# Substitutions in a minibinder against a hemerythrin-like protein

The target is a hemerythrin-like domain-containing protein from Telmatospirillum.

Target sequence: MAGVSDTEDGVELSEEVMDGEHAAQIRLLESFERGLLENRNKDELVIVLDRLVEFTNLHFMSEEILMQQRAYPGVGVHVKEHDSLLEQVRKIQTVFNDGDQTMTVEELKTLRAWLVDHIKTKDQAFVSFLQKVRMEEV

Starting minibinder, 75 residues: MSRKYKLLKEFPIKPGESVSVFVEDDAELDEESDEIVEARIVLRVGDKEYSAKRKFTQKQAVRAAEILAEILKQQ

A model of the two together, with the target as the first chain:
């Protein structure tokens, strides 16, 4: 009956939310890549690309907010890397909308490589930080 | 450098909790604008605030905040 708020503070972003956003982002990227390779309708691919942009913005924003909530000292480096990745996503959007299939594929390869590396290194560093903090609280 | 921001849009989650979009003070408010501005997305929980500052279009900022609020409602 009482609200979902407990005695502490209410809603916090969680690692589970972040994992779901990563999965959605990767699925949209793979869907767009497949659609390009299969010569799917451009209007359909515009929708997939718009969704990818939406989830990329969401993921980066949520991650930065969570890092701030947890006082993660690496947040500044993360923000800079997120800005670079977003610039790449915007470039893909422009190139695709202009109809340059070859350049779209090239820029997408760059984005995929950067995104995979970002997840493996920078996001994992944050996860490790959170695990270390939890162990110290026990 | 401290920068002034003004409220563009707010998405409630539940009483006392919301996701808000603020944009730099010198931008003309327009949820449909495609011009990149400096925006702050603010999660408010009671008297605590957490924010991410990013260069967005106002349209992108609003859409991102809307989605975040919807996800948080389901928790």
């Amino acid at each position: 009956m009482a609200g979902v708020s407990d005695t502490e503070d209410g809603v916090e972003l969680s690692e589970e939310v972040m994992d779901g956003e990563h999965a959605a982002q990767i699925r949209l990227l793979e869907s767009f890549e497949r659609g390009l390779l299969e010569n799917r309708n451009k209007d359909e691919l515009v929708i997939v690309l718009d969704r990818l942009v939406e989830f990329t913005n969401l993921h980066f924003m949520s991650e930065e907010i969570l890092m701030q909530q947890r006082a993660y000292p690496g947040v500044g480096v993360h923000v800079k890397e997120h800005d670079s990745l977003l610039e790449q996503v915007r470039k893909i959007q422009t190139v695709f909308n202009d109809g340059d299939q070859t350049m779209t594929v090239e820029e997408l390869k760059t984005l995929r490589a950067w995104l995979v590396d970002h997840i493996k290194t920078k996001d994992q560093a944050f996860v490790s930080f959170l695990q270390k903090v939890r162990m110290e609280e026990v | 450098m401290s920068r002034k921001y003004k409220l563009l849009k707010e998405f409630p989650i539940k009483p006392g909790e919301s996701v808000s979009v603020f944009v730099e003070d010198d931008a003309e408010l327009d949820e449909e604008s495609d011009e990149i501005v400096e925006a702050r997305i603010v999660l408010r929980v009671g008297d605590k605030e957490y924010s991410a500052k990013r260069k967005f279009t106002q349209k992108q900022a609003v859409r991102a905040a809307e989605i975040l609020a919807e996800i948080l409602k389901q928790q």

All structures and binding outcomes described here are computed predictions, not measurements.

## R54L and R63L

Incorporating R54L and R63L is predicted to reduce affinity. In the starting design, the first template, binder R54 forms salt bridges with target E64 and D83, while binder R63 pairs with target E54 but lies near the like-charged target R51. The variant has no reliable placement. Lost charge pairing is a plausible cause, though the two substitutions cannot be separated, and neither is kept.

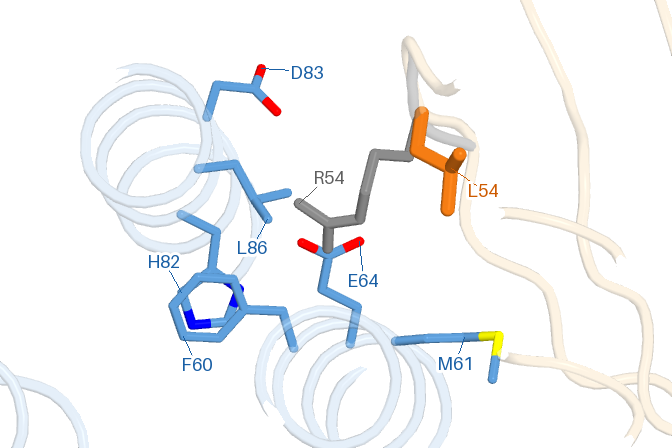
R54L, overlaid on the template's pose near target E64, D83 and L86, with the old side chain gray, the new one orange and target residues blue. Here and below, any dashes link polar atoms that lie close in one sampled model; the description keeps to bonds found in a majority of the models.

## Y50R and S51L

For Y50R with S51L, the prediction is that binding goes down. Both sit on binder strand 4, where Y50 rests against target Q69 and S51 makes a backbone hydrogen bond to target Q68. The new complex is too uncertain to show what becomes of either contact, and the template stands.

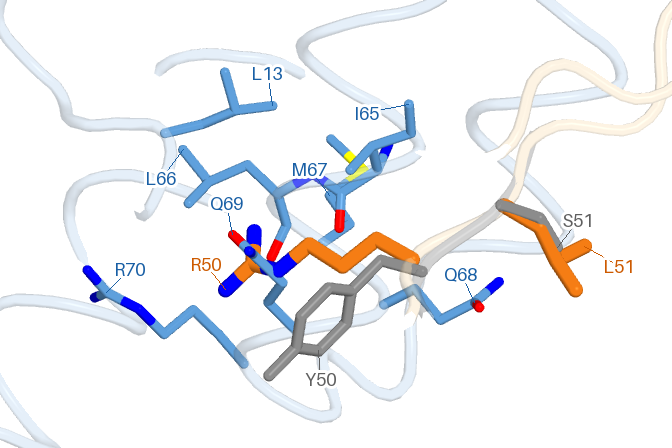
Y50R and S51L, overlaid on the template's pose near target I65, Q68 and Q69.

## K53F and L68M

Adding K53F and L68M should leave predicted binding about the same. Binder position 53, on strand 4, has no lasting target contact as lysine or phenylalanine. On binder helix 1, M68 keeps the leucine's contact with target M61 and also reaches target I65, suggesting that either hydrophobic side chain fits. The pair is not carried forward.

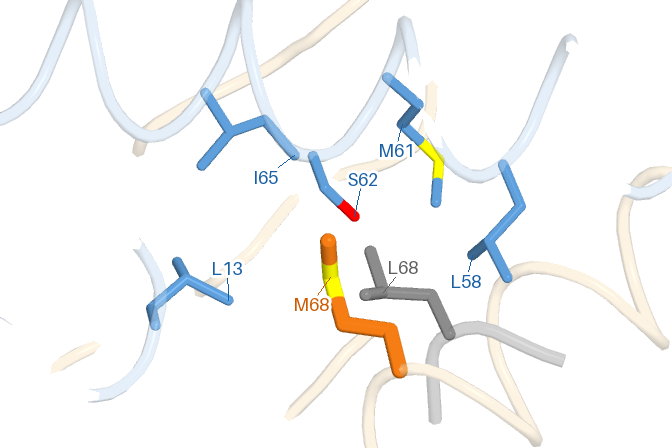
L68M beside target L58, M61 and I65.

## I36N and K55L

The I36N and K55L variant is expected to bind about as strongly as the template. Binder I36, in a loop, grazes target R90, and binder K55 on strand 4 makes a backbone hydrogen bond to it. Neither replacement holds a steady contact, but binder V45 and I71 now meet target V11 and L58, respectively, which may compensate. The template is unchanged.

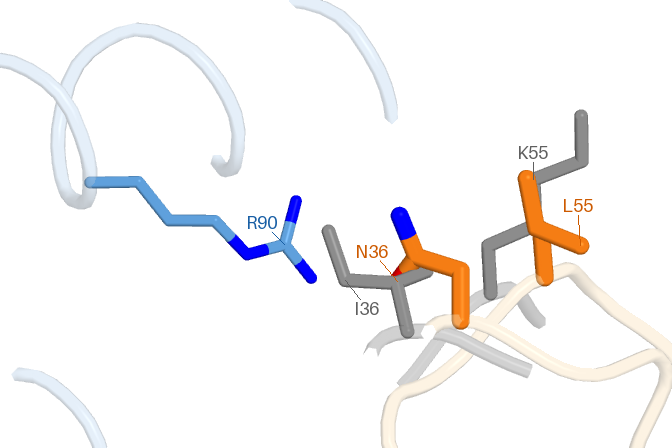
K55L and I36N with target R90.

## Y50E and I67V

Y50E with I67V is predicted to be worse. The step removes the binder ring beside target Q69 and shortens the helix 1 side chain that lies against target L58. Either could weaken packing, but the variant cannot be positioned with confidence, and both substitutions are dropped.

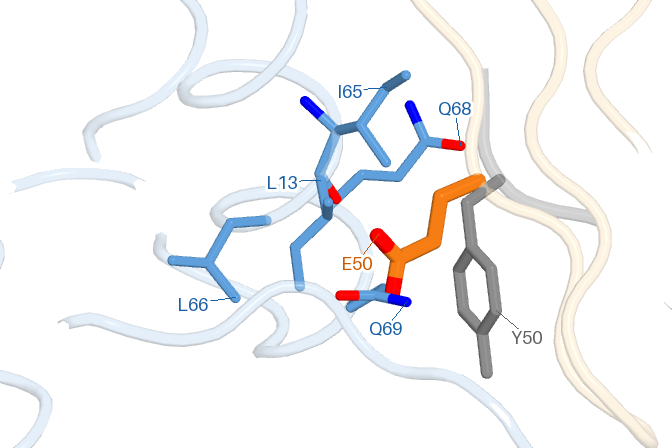
Y50E, overlaid on the template's pose near target I65, Q68 and Q69.

## Q60M and L72W

Incorporating Q60M and L72W, both on helix 1, is predicted to leave affinity much as it is. Binder Q60 only brushes target V53 and N57, whereas M60 lies against target E54. Binder W72 reaches target Q69, where L72 has no steady partner.

The pose shifts, bringing binder I41 and L68 onto target I65 and letting binder Q75 hydrogen-bond to target R70. In exchange, binder K55, R63 and L68 lose their respective interactions with target R90, E54 and M61. Gains and losses appear to cancel, and the template stays.

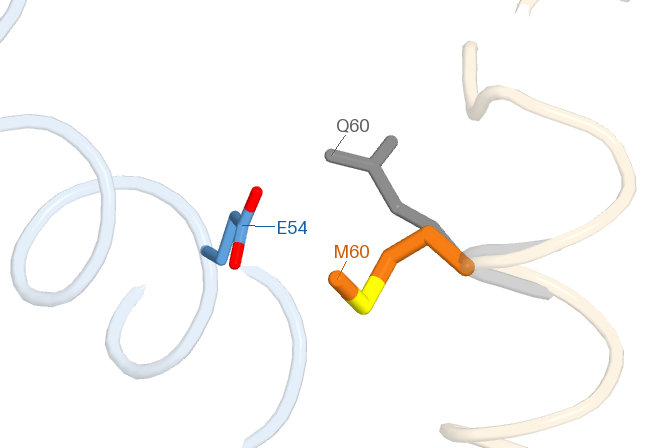
Q60M beside target E54, with the old binder overlaid on the new pose.

## L72S

For L72S alone, predicted binding is down. Binder L72 has no consistent target contact in this template, and the variant yields no dependable pose, so the contacts do not explain the result. A small polar serine may support the helix or nearby hydrophobic packing less well than leucine or tryptophan. Leucine is retained.

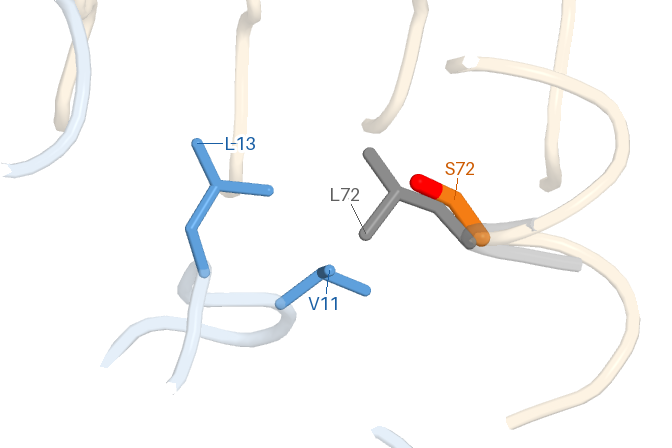
L72S, overlaid on the template's pose near target V11 and L13.

## Q60K

Adding Q60K to the binder is expected to make binding much tighter. The local change on helix 1 is modest: glutamine skims target V53 and N57, while lysine just reaches target D50. Farther along, binder I71 gains packing against target V17, and binder Q75 meets target L13 and hydrogen-bonds to the backbone of target E12. Binder A52 loses contact with target I65.

Attraction between lysine and the acidic D50 may help seat the whole helix, although so light a contact hardly explains the size of the gain. The Q60K design becomes the template.

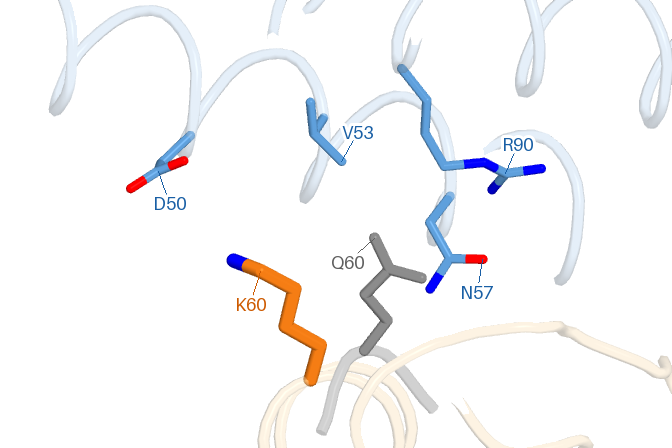
Q60K among target D50, V53, N57 and R90.

## E17F and F56V

The E17F and F56V variant is modelled as binding less strongly. On binder strand 2, E17 lies against target V11 and hydrogen-bonds to its backbone, whereas phenylalanine keeps only the packing. On strand 4, binder F56 rests on target N57, but the smaller valine merely grazes target N57 and M61. Binder V45 and Q75 also lose contacts with the target loop from G10 to S14. Either substitution could be responsible, and neither is kept.

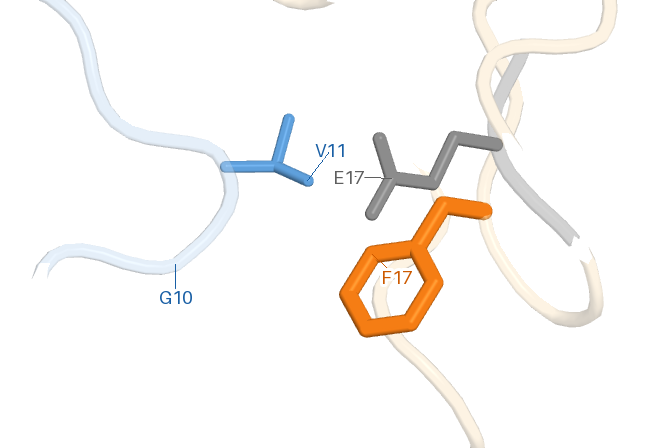
E17F beside target G10 and V11.

## Y50E

Y50E, now on its own, is predicted to be far worse. In this template binder Y50 lies across target I65, Q68 and Q69, and with glutamate no credible complex emerges. A short charged side chain probably cannot replace the broad ring, particularly against the hydrophobic I65. Tyrosine stays.

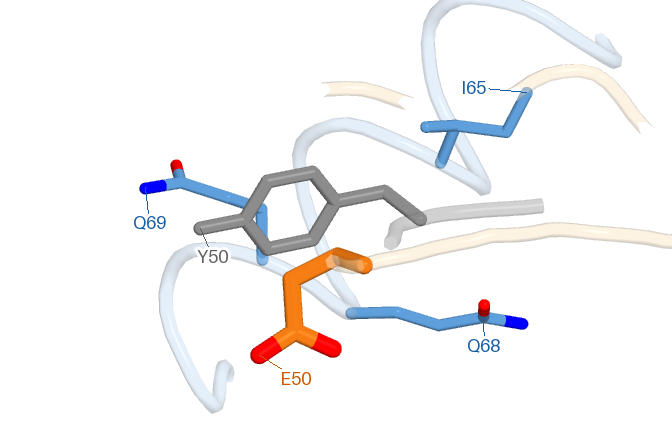
Y50E with target I65, Q68 and Q69.

## S51N and A52I

Incorporating S51N and A52I is predicted to reduce affinity sharply. Binder S51 makes its backbone hydrogen bond to target Q68, and binder A52 sits against target M61 and E64. Strand 4 thus runs close to the target helix, and a branched isoleucine may not fit between them. The variant's placement is unresolved, however, and S51N may contribute. Both are discarded.

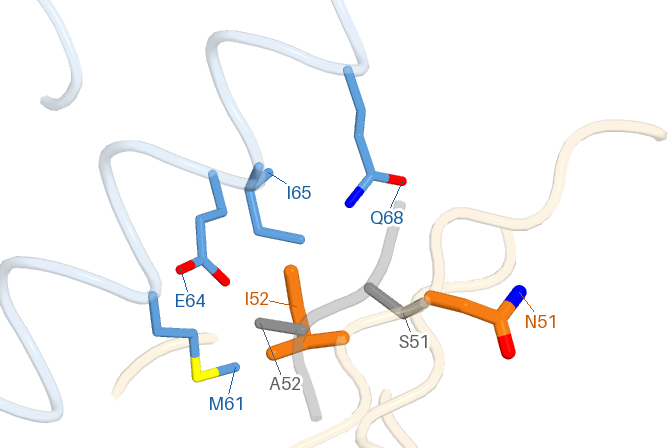
A52I and S51N near target M61, E64, I65 and Q68.

## L43I and R63H

For L43I with R63H, computed binding is far down. On binder strand 3, I43 still touches target I65 as leucine does, while on helix 1, H63 replaces the salt bridge to target E54 with a hydrogen bond. Binder E17 and V45 also let go of target V11 and G10. Weaker charge pairing or a strand displaced by the altered branching could account for the loss. The template is unchanged.

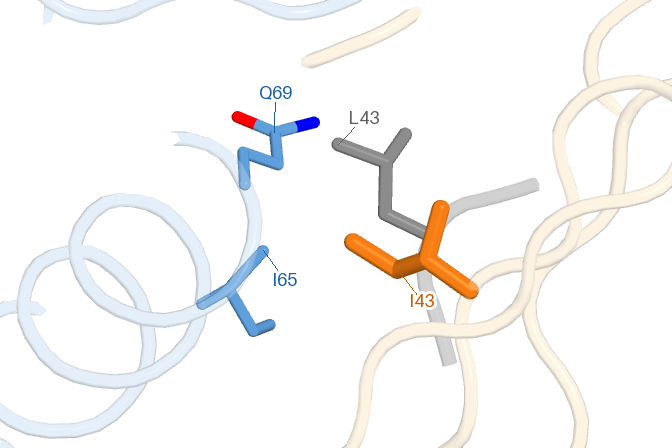
L43I beside target I65 and Q69.

## R54G and E66R

Adding R54G and E66R should make predicted binding much weaker. Binder R54 hydrogen-bonds to target N57, pairs with target E64 and lies along target F60, M61 and L86, whereas binder E66 on helix 1 has no stable target partner. The variant gives no trustworthy pose. Losing the arginine is the likelier cause, consistent with the earlier step containing R54L, but neither step isolates it. The pair is dropped.

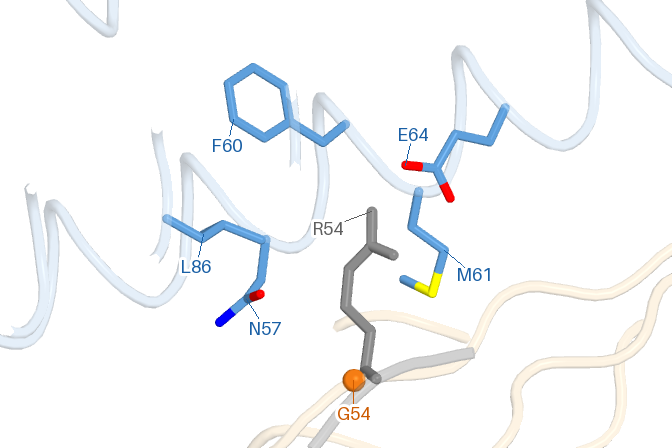
R54G with target N57, F60, M61, E64 and L86.

## A64I and L72A

The A64I and L72A variant is expected to bind far less strongly. On helix 1, binder A64 sits against target M61, but the larger isoleucine meets target L58 instead. Binder L72, which in this template covers target V11 and L13, retains only V11 as alanine. Binder F56 gains target M61, while binder V45, R54 and L68 lose target G10, F60 and M61, respectively. Crowding at one site and reduced packing at the other may both matter, and the template stands.

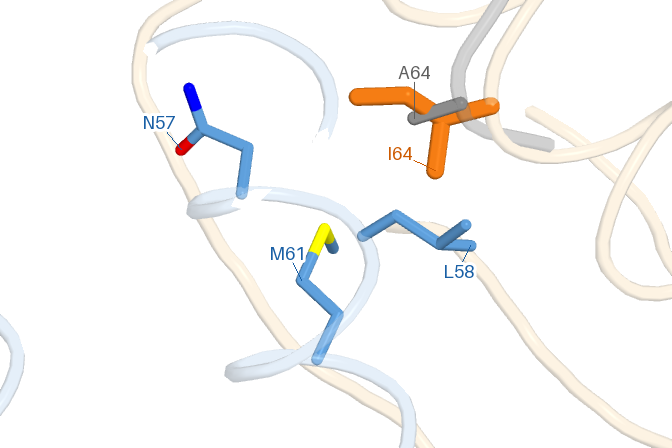
A64I near target N57, L58 and M61.

## A52G

A52G is predicted to be far worse. It deletes the binder methyl group that contacts target M61 and E64, and the variant finds no well-defined position. Glycine probably leaves a gap and loosens strand 4. Together with the step containing A52I, this suggests a site suited to a small side chain, and alanine is retained.

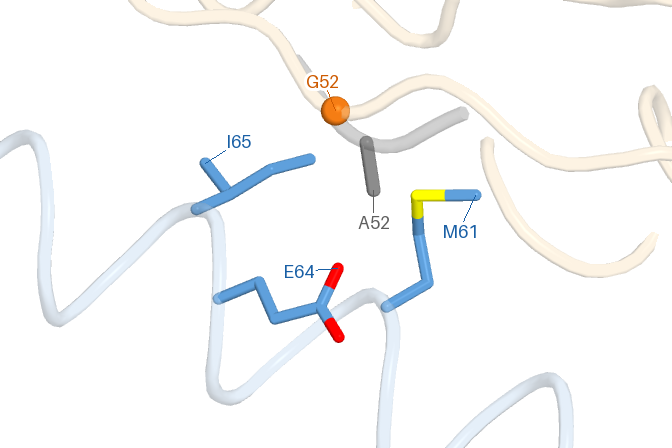
A52G beside target M61, E64 and I65.

## L43V and Y50F

Incorporating L43V and Y50F is predicted to reduce affinity greatly. Both keep their partners: binder V43 touches target I65, and binder F50 spans target I65, Q68 and Q69. The local contacts therefore do not explain the loss. As in the step containing L43I, binder E17 and V45 detach from target V11 and G10, hinting that leucine's shape matters, although the missing tyrosine hydroxyl could also count. Neither substitution is kept.

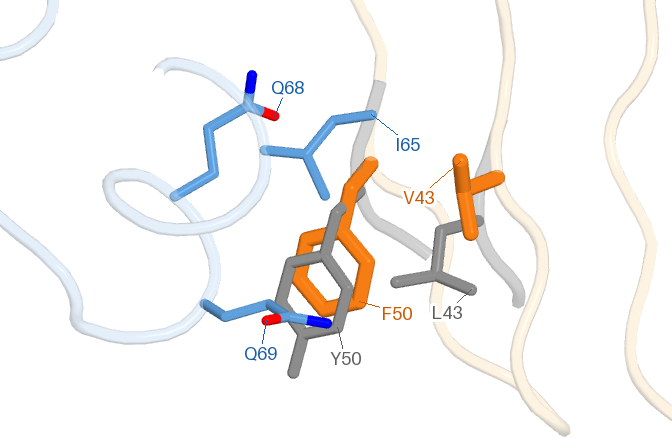
Y50F and L43V with target I65, Q68 and Q69.

## F22M and I67W

For F22M with I67W, predicted binding is up. Binder position 22, on strand 2, has no regular target contact before or after. On helix 1, binder I67 touches target E54 and L58, whereas W67 spreads over target E21, L58, M61 and S62. Binder K55 gains a backbone hydrogen bond to target N57, and binder R54 loses target L86. The broad indole ring plausibly covers surface that isoleucine cannot reach, though F22M may help indirectly. Both enter the template.

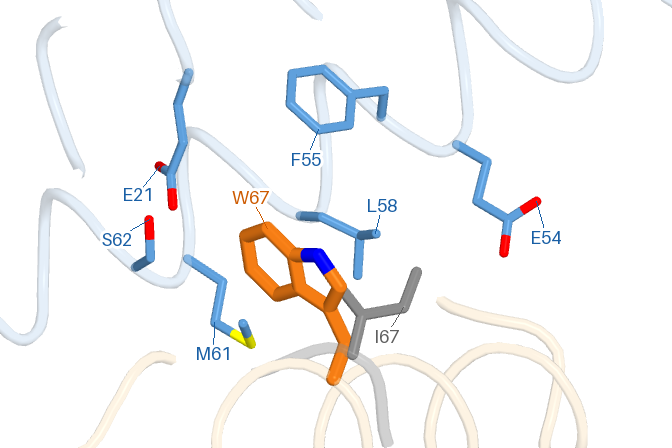
I67W among target E21, E54, F55, L58, M61 and S62.

## V23I and A27I

Adding V23I and A27I is expected to make binding tighter. Neither binder position, 23 on strand 2 or 27 in a loop, has a persistent target contact in either form. Binder F56 gains packing against target L58, perhaps through an adjustment within the fold, but the contacts offer no direct explanation. Both substitutions are carried forward.

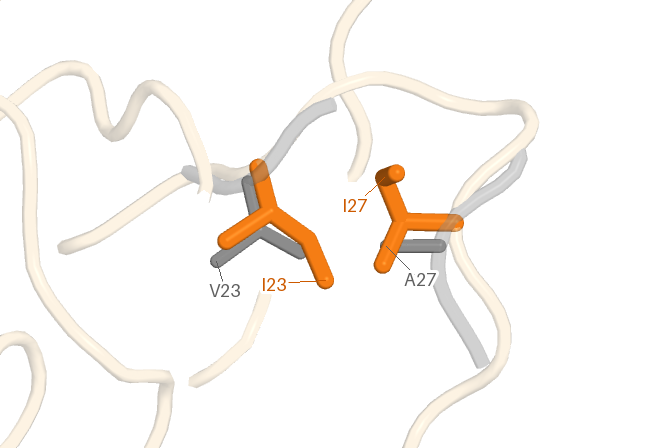
V23I and A27I, with no target residue close enough to be drawn.

## The design with F22M, V23I, A27I, Q60K and I67W

The best design overall combines these five substitutions. It is predicted to bind far better than the starting design, and its interface is modelled with confidence.

Final sequence: MSRKYKLLKEFPIKPGESVSVMIEDDIELDEESDEIVEARIVLRVGDKEYSAKRKFTQKKAVRAAEWLAEILKQQ

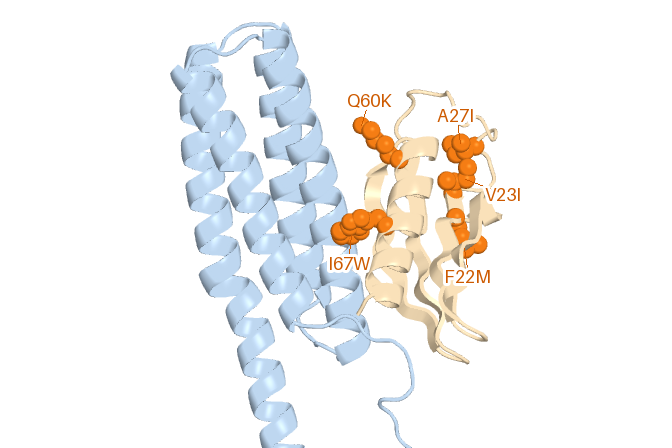
The final complex, with the target pale blue, the binder pale orange and side chains that differ from the start as orange spheres.

The predictions favor a binder that lays a closely fitted hydrophobic surface over target L58, M61 and I65. Binder I41, L43, F56 and L68 supply bulk, A52 and A64 allow a close approach, and a large aromatic residue at 67 appears to extend the coverage. Along binder strand 4, they favor tyrosine at 50, arginine at 54 to pair with target E64 and D83, and backbone hydrogen bonds from 51 and 55 to target Q68 and N57.

Lysine at binder position 60, near target D50, is the only predicted gain traced to a single substitution. The better designs also hold the target stretch from G10 to V17, through hydrogen bonds from binder E17 and Q75 and hydrophobic packing from binder V45, I71 and L72.

In the binder, the predictions argue most directly against glutamate at 50, glycine at 52 and serine at 72. With less certainty, because the evidence comes from paired substitutions, they also disfavor enlarging either interface alanine, placing a beta-branched residue at 43, shrinking F56, or giving up the charged side chains at 17, 54 and 63.